Point mutants of a nanobody against a PemK/MazF family toxin

The target is a PemK/MazF family toxin from a type II toxin-antitoxin system. The binding site consists mainly of strands and neighboring loops, with nonpolar side chains bordered by charged ones.

Target sequence: MNKGEIILVTFPFTDLSGSKLRPALVLAADRDDVTVAFITTNLQQVNNTDMFVQKSTTNGLKKDSIVKLNKIATLDYSLIMGSVGLLVENELKEVDRKLLLIFNIKDS

Starting nanobody (VHH) sequence: QLQLVESGGGLVQAGGSMRLSCAASGSVAGYLMGWHRQAPGKQRELVAAIKNERINYDDSVKGRFTISRDNTKNTVYLQMNSLKVEDTAVYYCARVEYDDDYYLYWGQGTQVTVSS

Predicted starting complex, target first:
Amino acid sequence: MNKGEIILVTFPFTDLSGSKLRPALVLAADRDDVTVAFITTNLQQVNNTDMFVQKSTTNGLKKDSIVKLNKIATLDYSLIMGSVGLLVENELKEVDRKLLLIFNIKDS
Amino acid sequence: QLQLVESGGGLVQAGGSMRLSCAASGSVAGYLMGWHRQAPGKQRELVAAIKNERINYDDSVKGRFTISRDNTKNTVYLQMNSLKVEDTAVYYCARVEYDDDYYLYWGQGTQVTVSS
Repeated sequence: MNKGEIILVTFPFTDLSGSKLRPALVLAADRDDVTVAFITTNLQQVNNTDMFVQKSTTNGLKKDSIVKLNKIATLDYSLIMGSVGLLVENELKEVDRKLLLIFNIKDS
Repeated sequence: QLQLVESGGGLVQAGGSMRLSCAASGSVAGYLMGWHRQAPGKQRELVAAIKNERINYDDSVKGRFTISRDNTKNTVYLQMNSLKVEDTAVYYCARVEYDDDYYLYWGQGTQVTVSS
């Protein structure tokens, strides 16, 4: 898993017919874990750290979405159901800019 | 309603090979398709997933298993080589559905038994 991949992740199963999945953006990955920001199609509550992403064949999203860069989690690889696409370079630059804002890191 | 029908399972000796097929009642092109397995007493786990050119494998099967698809037949395959007793499980085909949210839907499963 590489930074910029859009993946689908699962929650614990609640029934046998299907599991609800959530899209997430990979921010970092190592041997044991992947760190992600969750993605939502709920466009109502937009913060200045949120990032709008238009659906595309490149990113694999089926609906226009918001990357919630303040909703970060470190996940075990067993929760990952696969990769659906990638953010492009200019979108990744915007991710980096907003992460600096969220973590109060001065760009120097 | 989507239907996923697995076939190709059975008994095989350790070191052997087997190919599973998953026939879908709808398109597999452009969808995230996967093979999962559930061994006795364990949780269902991802084995392999494919969407377009993107392929993911569980580390335990890398180099031994190959996922592929035939979009004209709406079929997904799992080629399993160098089988181990640990690979014994029910193997399920899955497709991500795009309704209002993302859902993972399963076939009925096919038993794979690897004997020593």

All structures and binding effects described here are computed, and none has been measured. Residues are numbered sequentially along each chain, not by an antibody scheme. Each mutant is compared with the parent sequence, meaning the best design up to that point.

1. In simulations of the complex, Y102L is predicted to bind less favorably than the parent sequence. Binder Tyr102, in CDR3, rests against target Leu8, Leu21 and Pro23 and hydrogen-bonds to the backbones of Leu21 and Lys62. The mutant cannot be placed reliably, so a need for the broad aromatic ring is only an inference.

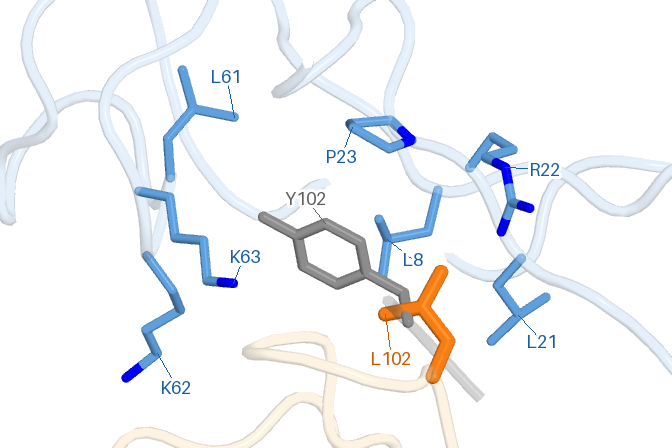
Y102L, with the old side chain in gray, the new one in orange and target residues including Leu8, Leu21, Pro23 and Lys62 in blue. Each close-up shows one of several predicted models, with close polar atoms joined by dashes; the text counts only contacts that most of the models share.

2. According to the structural model, V96Y greatly decreases predicted binding. Binder Val96, in CDR3, lies against target Leu8 and Leu21. No dependable binding geometry emerges with tyrosine, which may be too large for this nonpolar space.

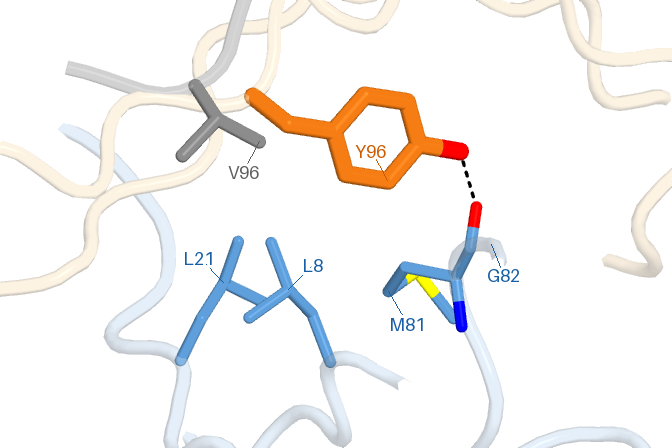
V96Y with target Leu8, Leu21, Met81 and Gly82.

3. For N56D, the predicted verdict is a roughly equivalent binder, and the parent sequence stays. Aspartate at this CDR2 position keeps the asparagine's hydrogen bond to the backbone of target Ser83. It also brings a negative charge near target Glu5, apparently at little net cost.

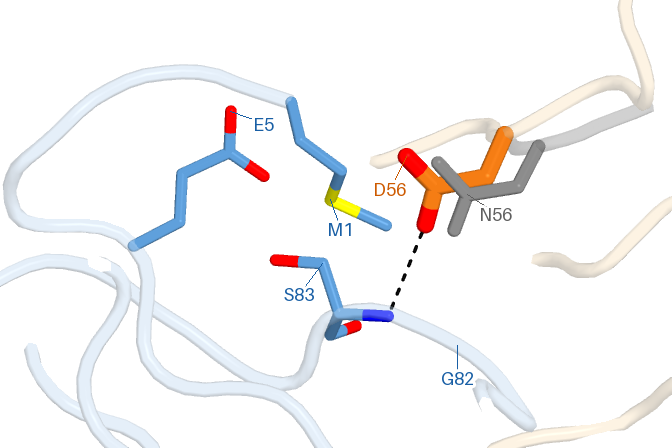
N56D with target Met1, Glu5, Gly82 and Ser83.

4. In simulations, Y102W is predicted to bind more favorably than the parent sequence and is carried forward. Tryptophan retains the contacts with target Leu8, Leu21 and Pro23 and the backbone pairing with Leu21, while adding packing against Lys62 and Val84. The larger ring plausibly outweighs the loss of hydrogen bonds from the tyrosine to target Lys62 and from binder Asp100 to target Lys63. Binder Asn56 also gains contact with target Met1.

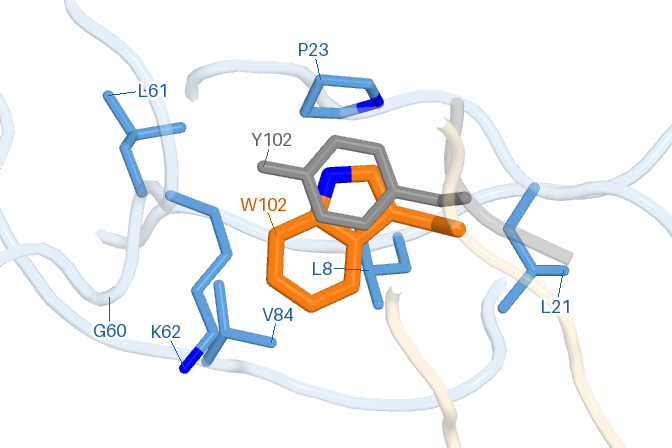
Y102W with target Leu8, Leu21, Pro23, Lys62 and Val84.

5. The model predicts that K51I decreases binding. Binder Lys51, in CDR2, lies against target Val84 and hydrogen-bonds to its backbone. Isoleucine only grazes Ser83 and Val84, and binder Trp102 also loses contact with Val84. A shorter side chain without a hydrogen-bond donor seems a poor substitute.

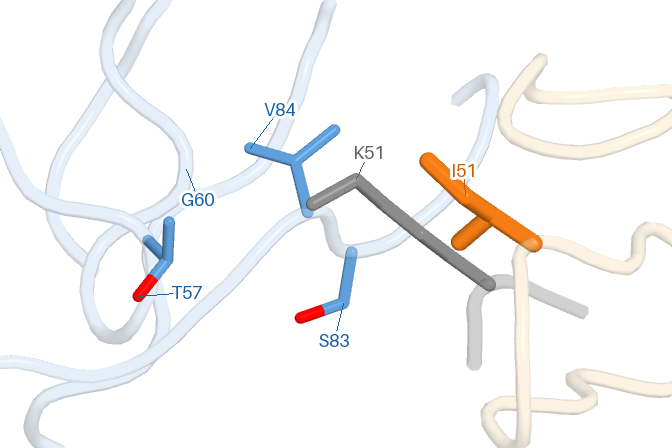
K51I with target Thr57, Gly60, Ser83 and Val84.

6. For K51E, the prediction is a severely impaired binder, with no reliable placement on the target. Glutamate cannot donate the lysine's hydrogen bond to target Val84, and its negative charge may be unfavorable beside backbone carbonyl oxygens.

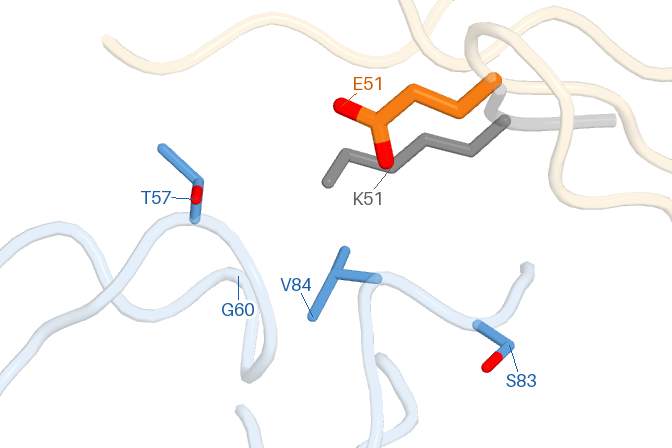
K51E with target Thr57, Gly60, Ser83 and Val84.

7. From the simulations, L32Y is expected to bind far less favorably than the parent sequence. Binder Leu32, in CDR1, sits against target Gly82 and Val84. Packing over a glycine brings a side chain close to the target backbone, perhaps leaving no room for tyrosine, although the mutant's structure is too uncertain to confirm this.

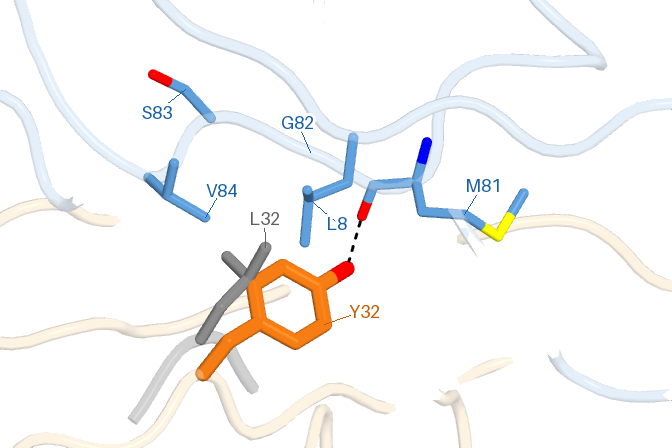
L32Y with target Leu8, Met81, Gly82 and Val84.

8. According to the model, W102R decreases predicted binding. Arginine makes no persistent contact, giving up both the tryptophan's packing and its backbone pairing with target Leu21. Binder Lys51 also loses its bond to target Val84 and approaches the like-charged target Lys62. A flexible, charged side chain appears ill suited to this largely nonpolar patch.

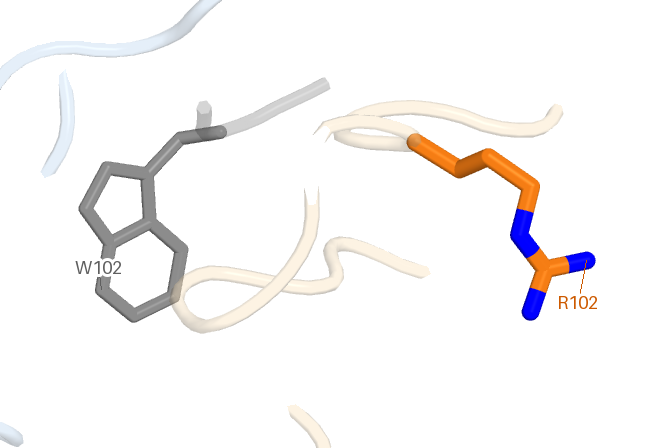
W102R, with the old binder superimposed on the new pose and no target residue close enough to draw.

9. For N56F, the computed verdict is an approximately equivalent binder, and the mutation is not kept. Phenylalanine maintains contact with target Met1 but cannot form the hydrogen bond to Ser83. Either that bond contributes little or the added nonpolar surface compensates for it.

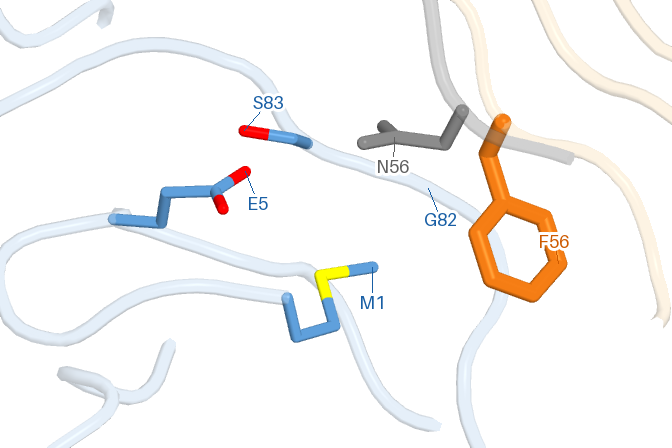
N56F with target Met1, Glu5, Gly82 and Ser83.

10. In the simulated complex, L104Y is predicted to bind less favorably than the parent sequence. Binder Leu104, in CDR3, pairs its backbone with that of target Ser19 and contacts Leu21 and Met81. Tyrosine keeps these interactions and adds packing against target Thr10 and Ser19, while binder Asn56 leaves target Met1. The local contacts do not explain the decline, though the ring may be awkward to accommodate.

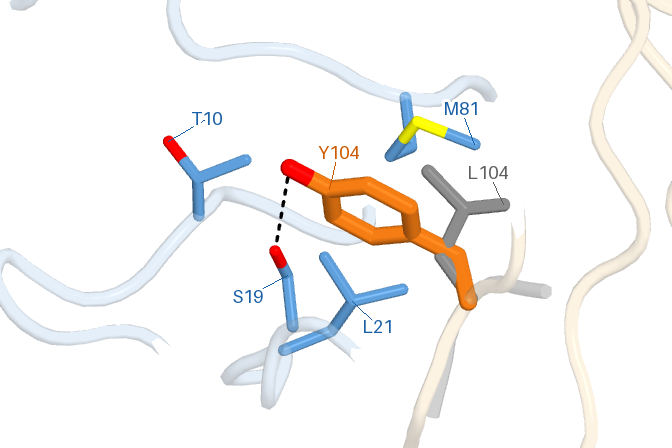
L104Y with target Thr10, Ser19, Leu21 and Met81.

11. The model predicts that L104Q leaves binding essentially unaffected, so leucine stays. Glutamine preserves the leucine's interactions and adds a hydrogen bond to the backbone of target Gly18, while binder Trp106 reaches target Met81. The cost of removing water from the amide may offset these gains.

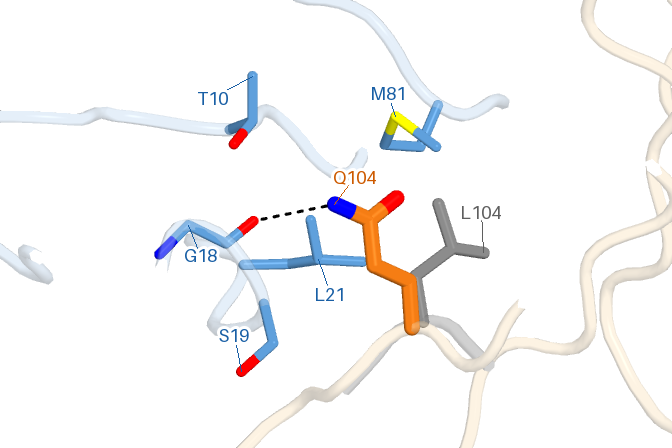
L104Q with target Gly18, Ser19, Leu21 and Met81.

12. For Y103N, the prediction is an impaired binder. Binder Tyr103, in CDR3, lies along target Lys20, whereas asparagine finds no lasting partner. Binder Trp102 also loses target Pro23 and Val84, and binder Lys51 loses its hydrogen bond, suggesting that the tyrosine helps seat the wider interface.

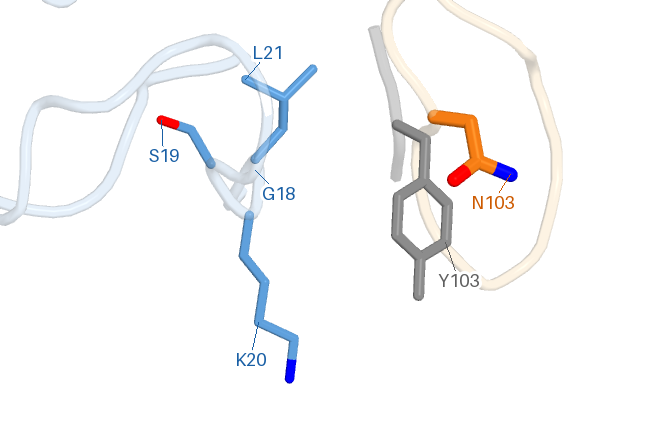
Y103N with target Gly18, Ser19, Lys20 and Leu21.

13. From the simulations, D100Y is expected to bind about as favorably as the parent sequence and is not retained. Binder Asp100, in CDR3, only brushes target Lys63 in this background, and tyrosine forms no stable contact. There appears to be little to lose here, although binder Arg54 does slip from target Leu86.

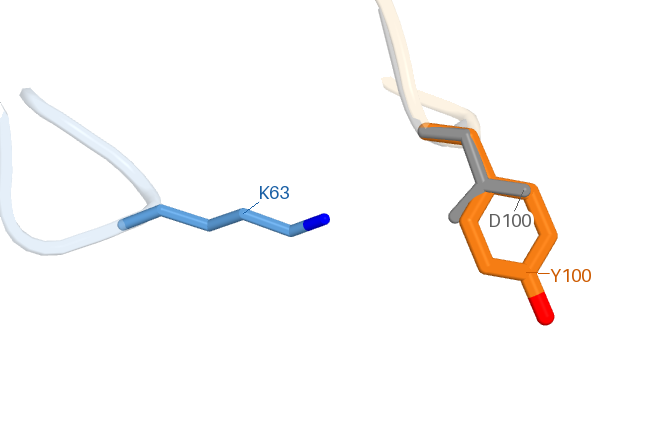
D100Y with target Lys63.

14. According to the structural model, K51A decreases predicted binding. Alanine gives up the packing and hydrogen bond at target Val84 and scarcely reaches Ser83. Together with the isoleucine and glutamate mutants, this suggests that the position benefits from both the length and the amino group of lysine.

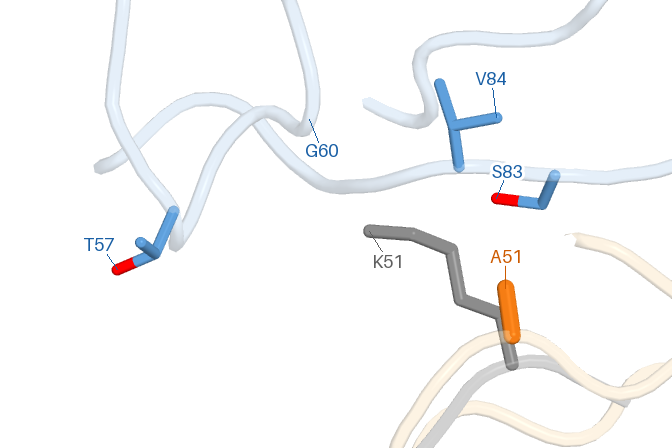
K51A with target Thr57, Gly60, Ser83 and Val84.

15. For N56L, the predicted verdict is an improved binder, and the mutation joins Y102W in the parent sequence. Leucine keeps the contact with target Met1 without the bond to Ser83, and binder Leu104 gains packing against target Ser19. Phenylalanine also touches Met1 without benefit, so leucine's shape may matter, but the contacts do not settle this.

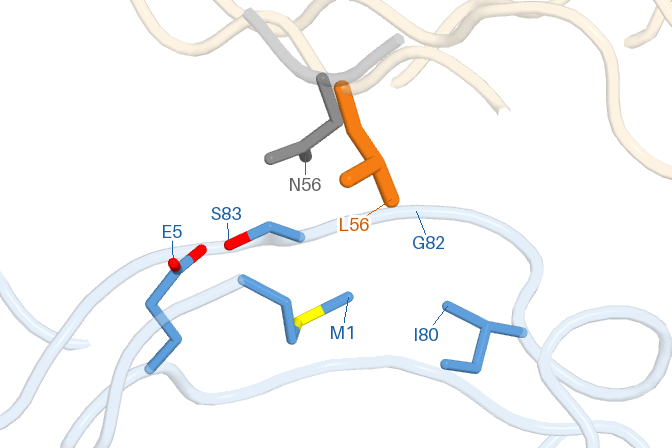
N56L with target Met1, Glu5, Ile80, Gly82 and Ser83.

16. In simulations, L104A is predicted to bind more favorably than the parent sequence and is carried forward. Alanine keeps the backbone pairing with target Ser19 and contacts Leu21 and Met81. Binder Tyr105 now meets target Gly18, and binder Trp106 replaces binder Leu46 against target Met81. With tyrosine unfavorable and glutamine neutral here, a small side chain may let the loop settle closer.

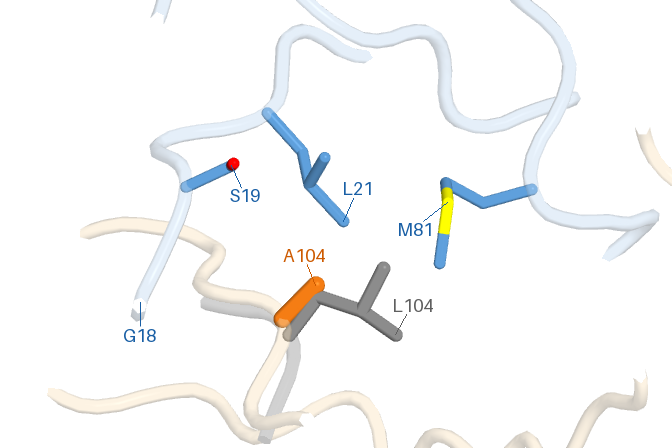
L104A with target Gly18, Ser19, Leu21 and Met81.

17. The model predicts that the reversion W102Y decreases binding, so tryptophan stays. Both rings contact target Leu8, Leu21, Pro23 and Lys62, and tyrosine adds a hydrogen bond to the Lys62 backbone, but binder Tyr105 loses target Gly18. These similar contacts explain little, though tryptophan may cover the patch more fully.

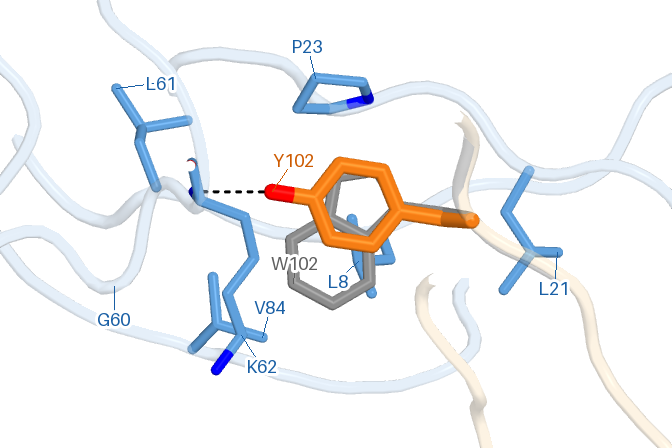
W102Y with target Leu8, Leu21, Pro23, Lys62 and Val84.

The best design in the series is N56L+Y102W+L104A. It is predicted to bind far more favorably than the starting nanobody, with moderate confidence in the modelled interface.

Final sequence: QLQLVESGGGLVQAGGSMRLSCAASGSVAGYLMGWHRQAPGKQRELVAAIKNERILYDDSVKGRFTISRDNTKNTVYLQMNSLKVEDTAVYYCARVEYDDDWYAYWGQGTQVTVSS

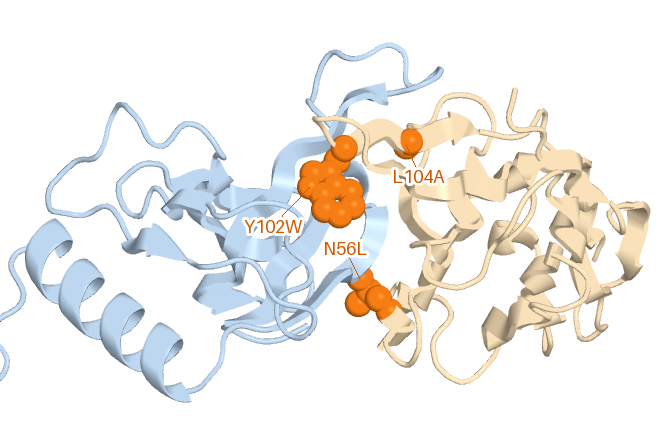
The final complex, with the target in pale blue, the binder in pale orange and the side chains of N56L+Y102W+L104A as orange spheres.

The predictions favor a binder whose CDR3 pairs with the target backbone at Ser19 and Leu21 and covers the nonpolar patch of target Leu8, Leu21 and Pro23. Among the residues tried, this calls for tryptophan at binder position 102, tyrosine at 103 against target Lys20, and a small alanine at 104. In CDR2, they favor lysine at 51 to reach target Val84 and leucine at the otherwise tolerant position 56, beside target Met1.

In the final model, binder Arg54, Asp100 and Asp101 form salt bridges with target Glu5, Lys63 and Lys20, respectively, although positions 54 and 101 are untested and position 100 tolerates tyrosine in an earlier background. The predictions disfavor the bulk of tyrosine at binder positions 32, 96 and 104, leucine or arginine at 102, asparagine at 103, and shorter or acidic replacements for Lys51. Across these mutants, side-chain fit appears to be a better guide to predicted binding than an added hydrogen bond.